The target is a tyrosine-type recombinase/integrase from Bacillaceae, a member of an enzyme family that cuts and rejoins DNA. The site is a mostly helical surface with flanking loops, and the binder is a 90-residue minibinder that lays two helices against it. All structures and binding effects described here are predicted by a model, and none is an experimental finding.

Target sequence: MTLTDLKQLFDYLERSQSRFSIRNELMFKLLATTGLRRSELVSLTWEQVDLVNETIRIDRKGKKERILPLHPHLTPLLASYKASLRAYQIYQTEPVFLNNRKALDPRGLHVIFKDMLKKAGLPPTRFTLHHLRHTFATLMLQQNKENVDLRTLQELLGHESITSTQVYTHVEFEQKKKAIDSFRIF

Starting binder sequence: MSKEEKKKKLYKYYARQIKKMLKQISEGLEEEGGSLEQVEKELKQLLKIYIQYLKKEGESDEEIEEFKEKFEKRIKRLLKKYEKALKKKQ

Folding the sequences together gives this model.
Amino acid sequence: MTLTDLKQLFDYLERSQSRFSIRNELMFKLLATTGLRRSELVSLTWEQVDLVNETIRIDRKGKKERILPLHPHLTPLLASYKASLRAYQIYQTEPVFLNNRKALDPRGLHVIFKDMLKKAGLPPTRFTLHHLRHTFATLMLQQNKENVDLRTLQELLGHESITSTQVYTHVEFEQKKKAIDSFRIF
Amino acid sequence: MSKEEKKKKLYKYYARQIKKMLKQISEGLEEEGGSLEQVEKELKQLLKIYIQYLKKEGESDEEIEEFKEKFEKRIKRLLKKYEKALKKKQ
């Protein structure tokens, strides 16, 4: 998936007037700026989102959690989406992304993605959610040539490479934040 | 694209997002009701997040104040509309 293809998708998502337009725009922009797996996105709950510190926590079964910075473009969008749910009481344990007040399942996300591609004028059979994750990784590496930090990208994507002696620090998070803040995708 | 063109595009984008959000709040209030006081409180908190974002993007104090005034006017119109609607249902 090229940057041109991605911008074409985002242009449609931004102009859409459907009742799900804010949710759909947020979901695919979040995938494109974090590289989250489909299962990680649909299982995301409000307790994992920190709008004040601009982070998302991703829990890993039997492993250390992963703290991801929010892209600056996304913080106000995510806050707007949360506000749009006012009529529906929001508990911290509830899923962020809903379909008719229930958690969106991974197959539902796939179907929505194909529909959004079609409506954006992109071939729906050509691209999958895996292509978004790969596009994030590719663009991040291309834009960070001077500061190519494969370890930072691995931590953003959740690849296992940390030894037992490593400890999360403010320096490591600041490197992730710098990479995300400078990411030009919108 | 020039710095001025990028700023205009950003403002148009957030204007659309605010309009969409307010429409969804309106529909939720019509279907399930809710506290106008709580809605106002949450929209003011949301305004703080937008202001912080605009500051980080390097917007001038004048531009930020203009955005704040427009946002606050939209809040007032929303609350007045639903206050009226509640009175008609009585």
């Amino acid at each position: 998936m090229t940057l041109t293809d991605l911008k074409q998708l985002f242009d449609y998502l931004e102009r859409s007037q459907s009742r799900f337009s804010i949710r759909n725009e947020l979901m695919f922009k979040l995938l494109a700026t974090t590289g989250l797996r489909r299962s990680e996105l649909v299982s995301l709950t409000w307790e994992q989102v920190d709008l004040v510190n601009e982070t998302i926590r991703i829990d890993r079964k039997g492993k250390k959690e992963r703290i991801l910075p929010l892209h600056p473009h996304l913080t106000p969008l995510l806050a707007s989406y949360k506000a749009s749910l006012r009529a529906y009481q929001i508990y911290q344990t509830e899923p962020v992304f809903l379909n008719n007040r229930k958690a969106l399942d991974p197959r539902g996300l796939h179907v929505i993605f194909k529909d959004m591609l079609k409506k954006a004028g992109l071939p729906p059979t050509r691209f999958t959610l895996h292509h978004l994750r790969h596009t994030f990784a590719t663009l991040m590496l291309q834009q960070n040539k001077e500061n190519v930090d494969l370890r930072t990208l691995q931590e953003l994507l959740g690849h296992e490479s940390i030894t037992s002696t490593q400890v999360y620090t403010h320096v490591e998070f600041e490197q992730k934040k710098k990479a995300i803040d400078s990411f030009r995708i919108f | 694209m020039s710095k001025e063109e990028k700023k205009k595009k950003l403002y148009k984008y957030y204007a659309r997002q605010i309009k969409k959000m307010l429409k969804q709040i309106s529909e939720g209030l019509e279907e399930e009701g809710g506290s106008l006081e709580q809605v106002e409180k949450e929209l003011k908190q949301l305004l703080k997040i937008y202001i912080q974002y605009l500051k980080k993007e390097g917007e001038s104090d004048e531009e930020i104040e203009e955005f704040k005034e427009k946002f606050e006017k939209r809040i007032k119109r929303l609350l007045k509309k639903y206050e009226k609607a509640l009175k008609k249902k009585q």

At the start, the binder's first helix runs from target E14 and E25 toward target Y88, while its second follows the target stretch from P72 to R86. Each variant is made from the baseline, meaning the best design so far, and compared with it. Mutations always refer to the binder.

With R16H and L46E, the modelled complex seems far more loosely bound. No reliable pose emerges, so only the old contacts can guide us. Binder R16 merely grazes target E14, whereas binder L46, in the second helix, rests against target A79 and S80. A carboxylate there would probably shed water without finding a compensating charge, which makes L46E the likelier cause. The baseline stays.

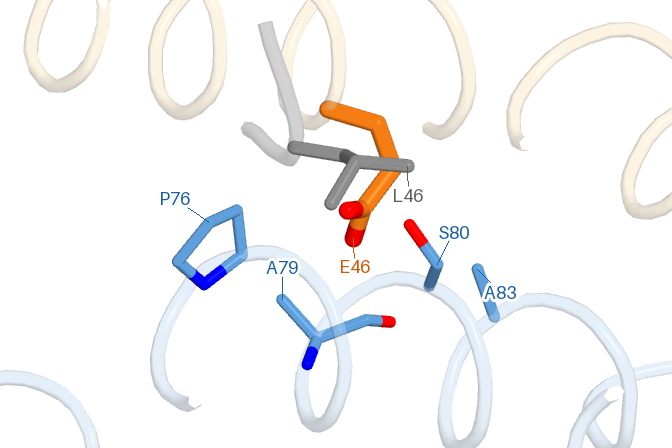
Binder mutation L46E near target P76, A79, S80 and A83, with the old side chain in gray, the new one in orange and target residues in blue. Here and below, any dashes link polar atoms that lie close in one sampled model; a bond that most other predictions lack is treated as absent in the text.

The G28D, E42Y, K56L variant is predicted to bind the target about equally well. Binder D28 forms a salt bridge with target R19 and touches target Y88. Binder Y42 still lies against target R86 but gives up the salt bridge, and L56 loses the one to target E54. Binder Y13 and Q24 also lose hydrogen bonds, while Y53 gains one. Gains and losses may cancel, and nothing is carried forward.

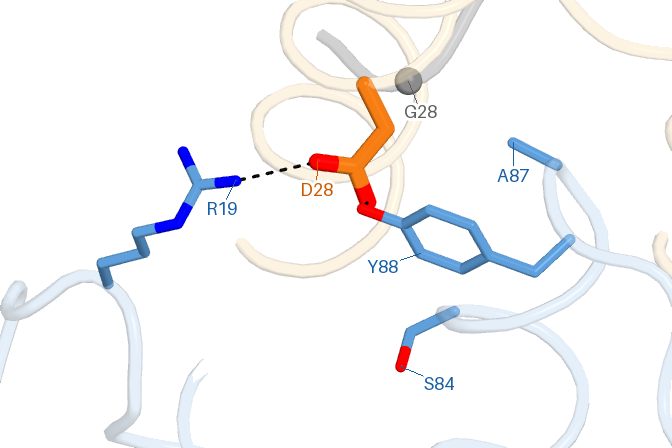
Binder mutation G28D beside target R19, S84, A87 and Y88.

According to the prediction, Q24W, I49E and K56H make the binder much worse at holding the target. Binder Q24 hydrogen-bonds to target S84 and the backbone of target R19; the bulky tryptophan instead settles against target S84 and Y88. Binder I49 covers target T75, P76 and A79, a largely nonpolar patch that glutamate hardly reaches, and H56 only brushes target E54. The pose shifts, and binder Y13 parts from target E14 and E25. Either the bulk at 24 or the charge at 49 could be responsible. The baseline is unchanged.

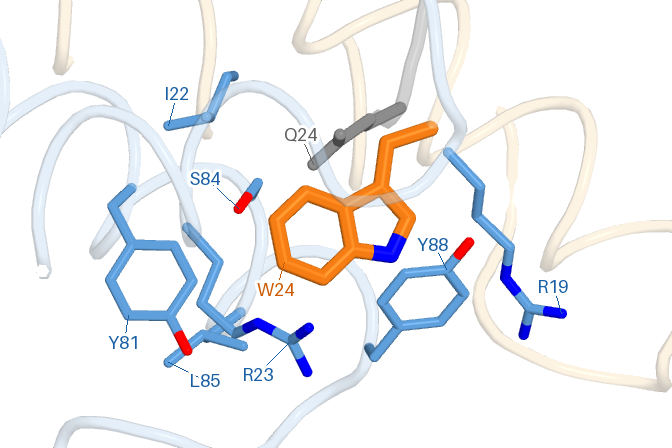
Binder mutation Q24W among target R19, I22, S84 and Y88.

With Y13F, M21R and E42N, the predicted complex seems far weaker. The model cannot place the binder with confidence. Phenylalanine lacks the hydroxyl that binder Y13 offers to target E25 and K29, and asparagine cannot keep the salt bridge to target R86, although losing that bridge was tolerated earlier. Binder M21 lies on target S80, A83 and S84, small side chains that offer arginine no countercharge. M21R is a reasonable suspect, but it is not isolated. The variant is dropped.

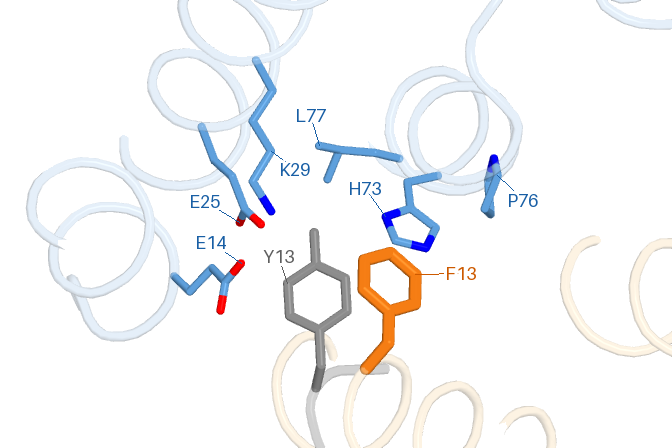
Binder mutation Y13F near target E14, E25, K29 and H73.

The Y50R, Y53M, K56H variant probably binds about as well as the baseline, by prediction. Binder R50 and M53 both keep touching target P76, but position 50 loses its hydrogen bond to target S80, and position 53 no longer reaches target P72 or H73. Binder H56 has no lasting partner. A new salt bridge between binder E32 and target R86 may compensate. Neither tyrosine appears indispensable here, but the baseline stays.

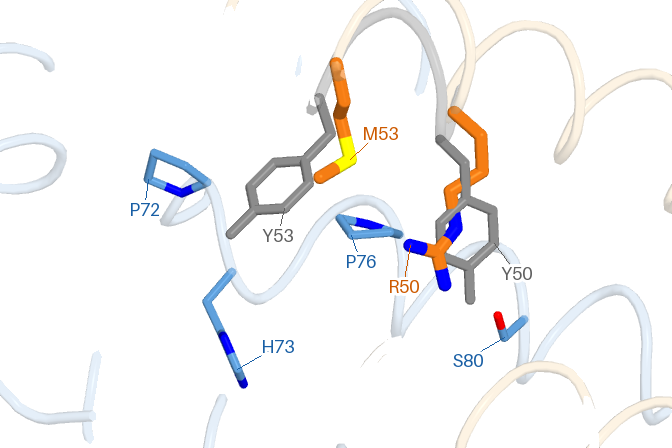
Binder mutations Y53M and Y50R beside target P72, H73, P76 and S80.

The prediction is that K20P, E32L and E42L leave the binder much less able to hold the target. No dependable pose is found. Binder K20 donates hydrogen bonds to the backbone of target E14 and S16. Proline cannot do this, and it also tends to disrupt a helix. The leucines meanwhile remove salt bridges to target R101 and R86, so several harms are possible at once. None of these mutations is kept.

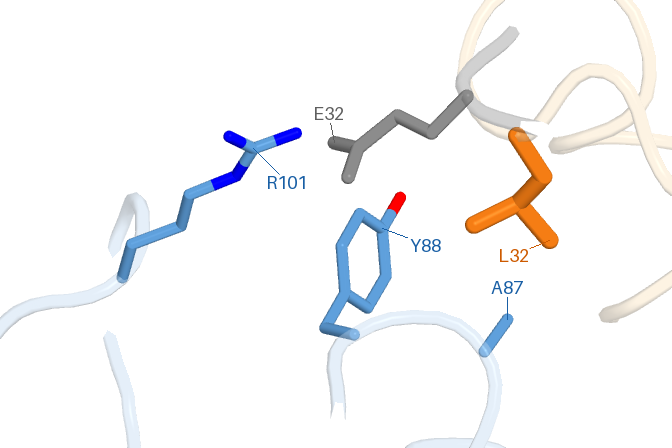
Binder mutation E32L near target A87, Y88 and R101.

With R16A, Q17W and L46I, the modelled complex seems more tightly bound. Binder Q17, in the first helix, hydrogen-bonds to target E25 and touches target L77. Tryptophan keeps both interactions, since its ring nitrogen is also a donor, and spreads across target I22, E25 and S80 as well. Binder A16 gives up only a glancing contact, and I46 remains on target A79. The added surface at 17 is the most plausible source of the gain, though a few contacts elsewhere lapse. All three mutations enter the baseline.

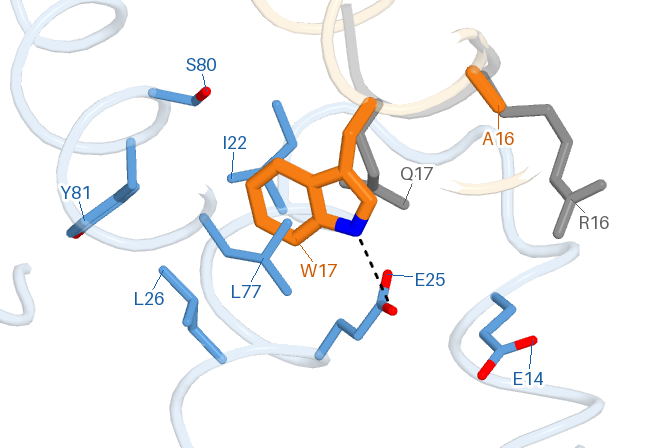
Binder mutations Q17W and R16A with target E14, I22, E25, L77 and S80.

The M21K, I49Q variant is expected to bind the target far worse. It yields no trustworthy pose. Both mutations put polar groups where nonpolar side chains meet the target: binder M21 against target S80 and A83, and binder I49 against target T75 and P76. This echoes M21R and I49E, and suggests that at least one of these positions needs to stay hydrophobic. The baseline holds.

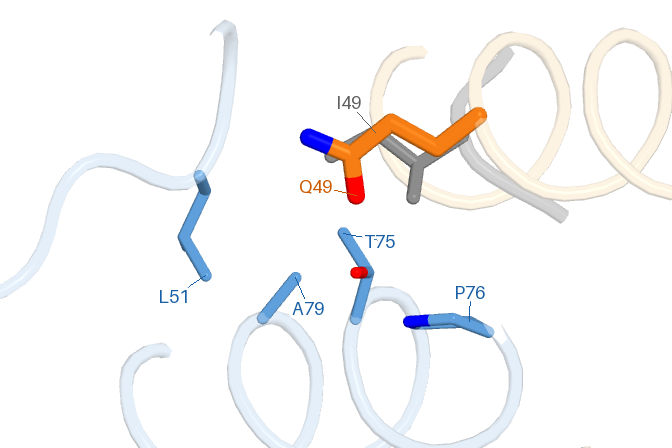
Binder mutation I49Q, laid onto the earlier design's pose, near target L51, T75, P76 and A79.

According to the prediction, Q24E and Y50H make the binder much poorer at holding the target. The binder's placement becomes uncertain. Glutamate is nearly the shape of glutamine, but it cannot donate a hydrogen bond to a backbone carbonyl, as binder Q24 presumably does at target R19. Histidine at 50 shortens a side chain that touches target P76 and hydrogen-bonds to target S80. This pair alone cannot separate the two effects, and neither mutation is kept.

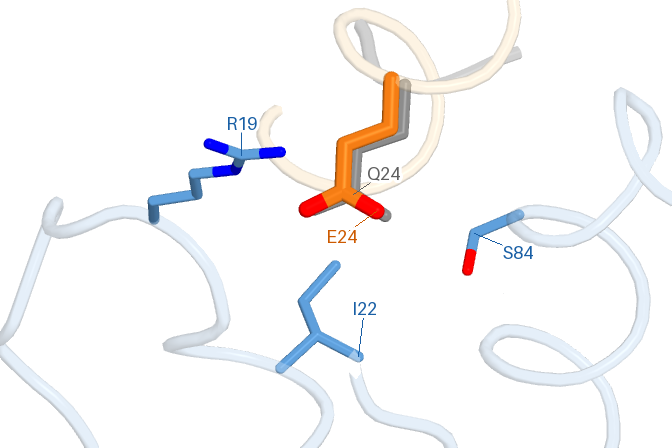
Binder mutation Q24E beside target R19, I22 and S84.

With Q24K, I46V and Y50H, the computed complex seems just as tightly bound. Binder K24 keeps the hydrogen bond to the backbone of target R19, though not the one to target S84. Binder H50 reproduces the tyrosine's contacts, V46 touches target S80 instead of A79, and W17 loses its hydrogen bond to target E25. Because Y50H is tolerated here, Q24E becomes the likelier problem in the previous variant, perhaps because it sets a negative charge against a backbone carbonyl. The baseline stays.

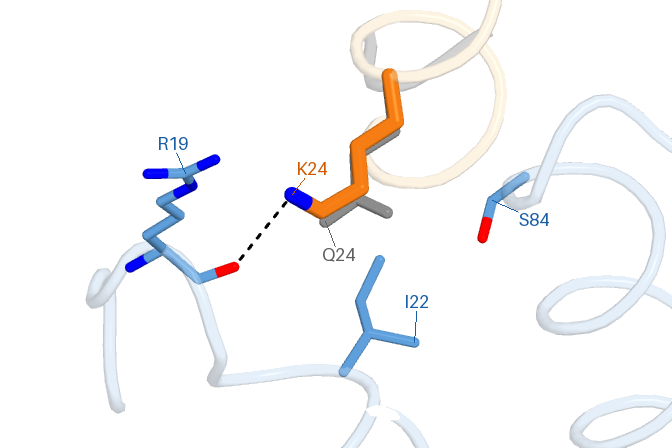
Binder mutation Q24K beside target R19, I22 and S84.

The Q38Y, K56R variant probably binds the target better, the model predicts. Binder Q38, in the second helix, has no stable contact, whereas tyrosine lies along the target loop at A87, Y88 and Q89. Binder L29 and V39 now meet target A87 too, and binder S35 forms a backbone-to-backbone hydrogen bond with it. At the other end of the helix, binder R56 keeps the salt bridge to target E54 and adds contact with target P72. The interface grows at both ends, so the credit cannot be divided. Both mutations join the baseline.

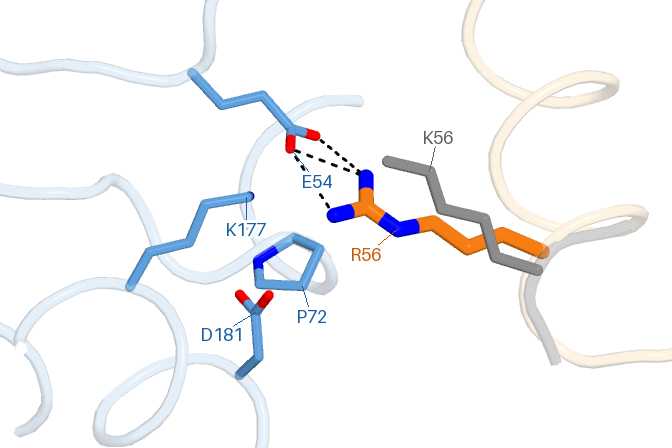
Binder mutation K56R with target E54, P72, K177 and D181.

By the model's prediction, Y13I, E27R and I46V make the binder better at holding the target. Binder I13 touches only target E14, abandoning the tyrosine's hydrogen bonds to target E25 and K29. However, binder W17 now reaches target H73 and P76, and binder Y14 trades target H73 for P76, so the smaller residue may let its neighbours settle differently. Binder V46 stays on target A79. Binder R27 gains contact with target R19 despite their like charges. The contacts do not fully explain the gain, but all three mutations are carried forward.

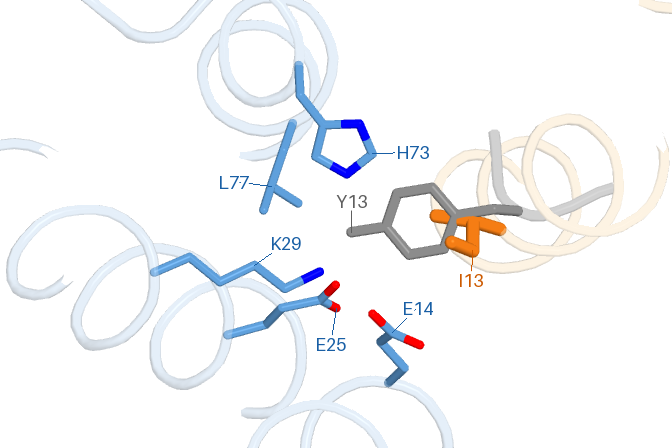
Binder mutation Y13I near target E14, E25, K29, H73 and L77.

With I13F, I25K and Y38W, the predicted complex seems more loosely bound. Binder F13 reaches target E25, H73 and L77 as the tyrosine did, and binder W17 loses target H73 and P76, consistent with competition for space. Binder K25 stays on target A83 and adds hydrogen bonds to the backbone of target A83 and R86. Binder W38 keeps target Y88 and Q89 but loses A87. New contacts evidently need not repay those they displace, and the baseline remains.

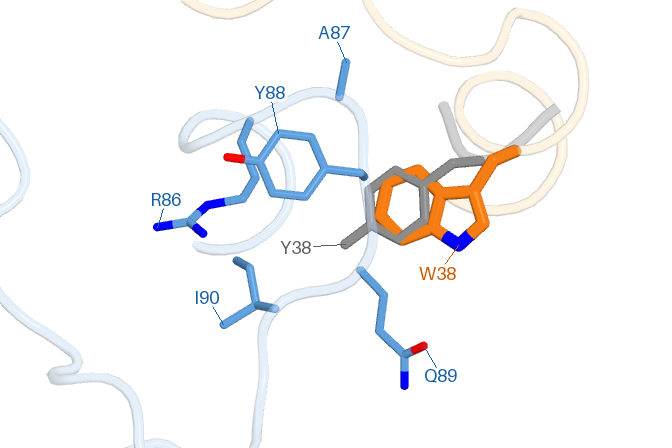
Binder mutation Y38W along target R86, A87, Y88, Q89 and I90.

The K20D, L29D, V39A variant is predicted to bind far worse. No convincing pose is obtained. Aspartate is shorter than binder K20 and cannot donate its hydrogen bonds to target S21 and the backbone of target E14 and S16. Binder L29 and V39 both cover target A87; one becomes charged and the other shrinks. Either site could account for the loss, and the variant is set aside.

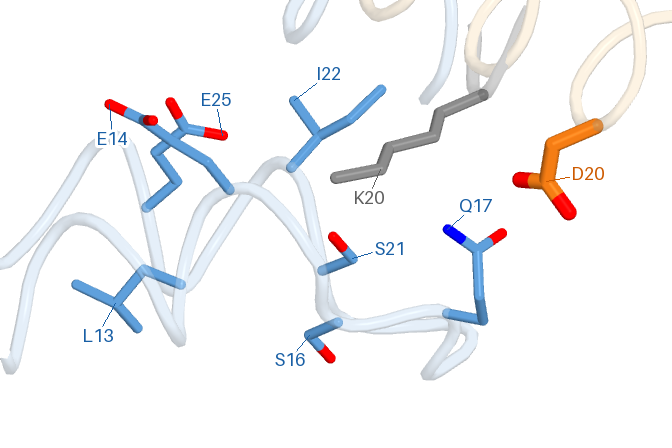
Binder mutation K20D, laid onto the earlier design's pose, near target E14, S16, S21 and I22.

According to the prediction, L10A, Y38H and I49L make the binder worse at holding the target. Binder A10 loses only a faint contact with target H73. Binder H38 gains a hydrogen bond to the backbone of target Y88 but no longer reaches Q89. Binder L49 keeps target L51 while losing T75, P76 and A79, which suggests that shape matters here as well as hydrophobicity. The baseline is retained.

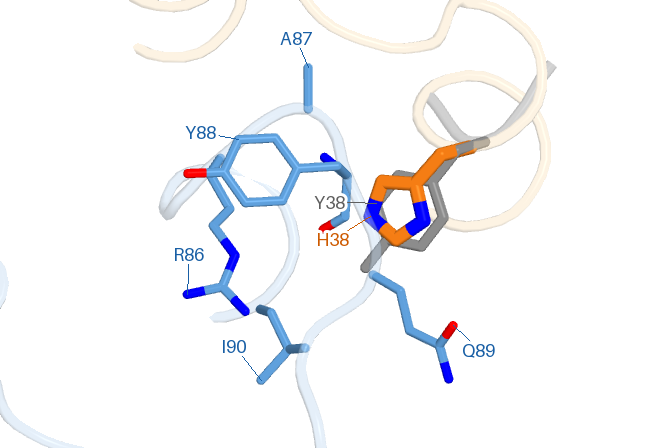
Binder mutation Y38H along target R86, A87, Y88, Q89 and I90.

The best design overall carries Y13I, R16A, Q17W, E27R, Q38Y, L46V and K56R. It is predicted to bind far better than the starting design, with a confidently modelled interface.

Final binder sequence: MSKEEKKKKLYKIYAAWIKKMLKQISRGLEEEGGSLEYVEKELKQVLKIYIQYLKREGESDEEIEEFKEKFEKRIKRLLKKYEKALKKKQ

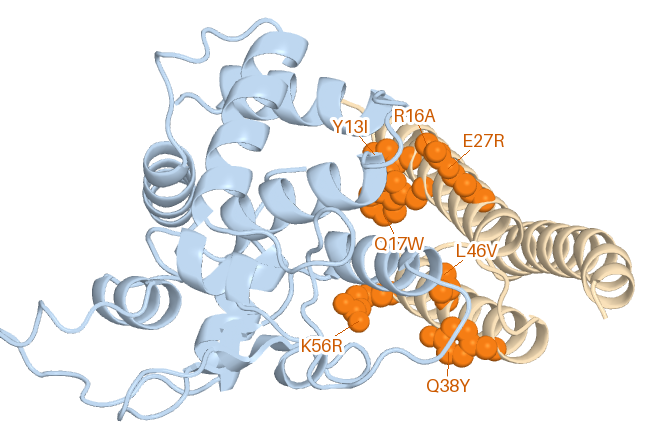
The whole final complex, with the target in pale blue, the binder in pale orange and side chains that differ from the start as orange spheres.

Since every variant combines mutations, what this target wants at each position remains an inference. The predictions favor a nonpolar core along target T75 to S84, formed by binder M21, a branched aliphatic residue at 46 and isoleucine at 49. They favor tryptophan at binder 17, reaching target E25, H73, P76 and L77, with isoleucine rather than an aromatic ring at 13. Hydrogen-bond donors suit binder 20 (lysine) and 24 (glutamine or lysine), which face the target backbone from E14 to R19. At the ends, they favor binder Y38, supported by L29 and V39, against target A87 to Q89, and arginine at binder 56 opposite target E54. Binder 50, 53 and 56 appear comparatively forgiving. The predictions argue against charged or polar residues at binder 21, 46 and 49, acids at 20, 24 and 29, proline at 20 and a bulky ring at 24.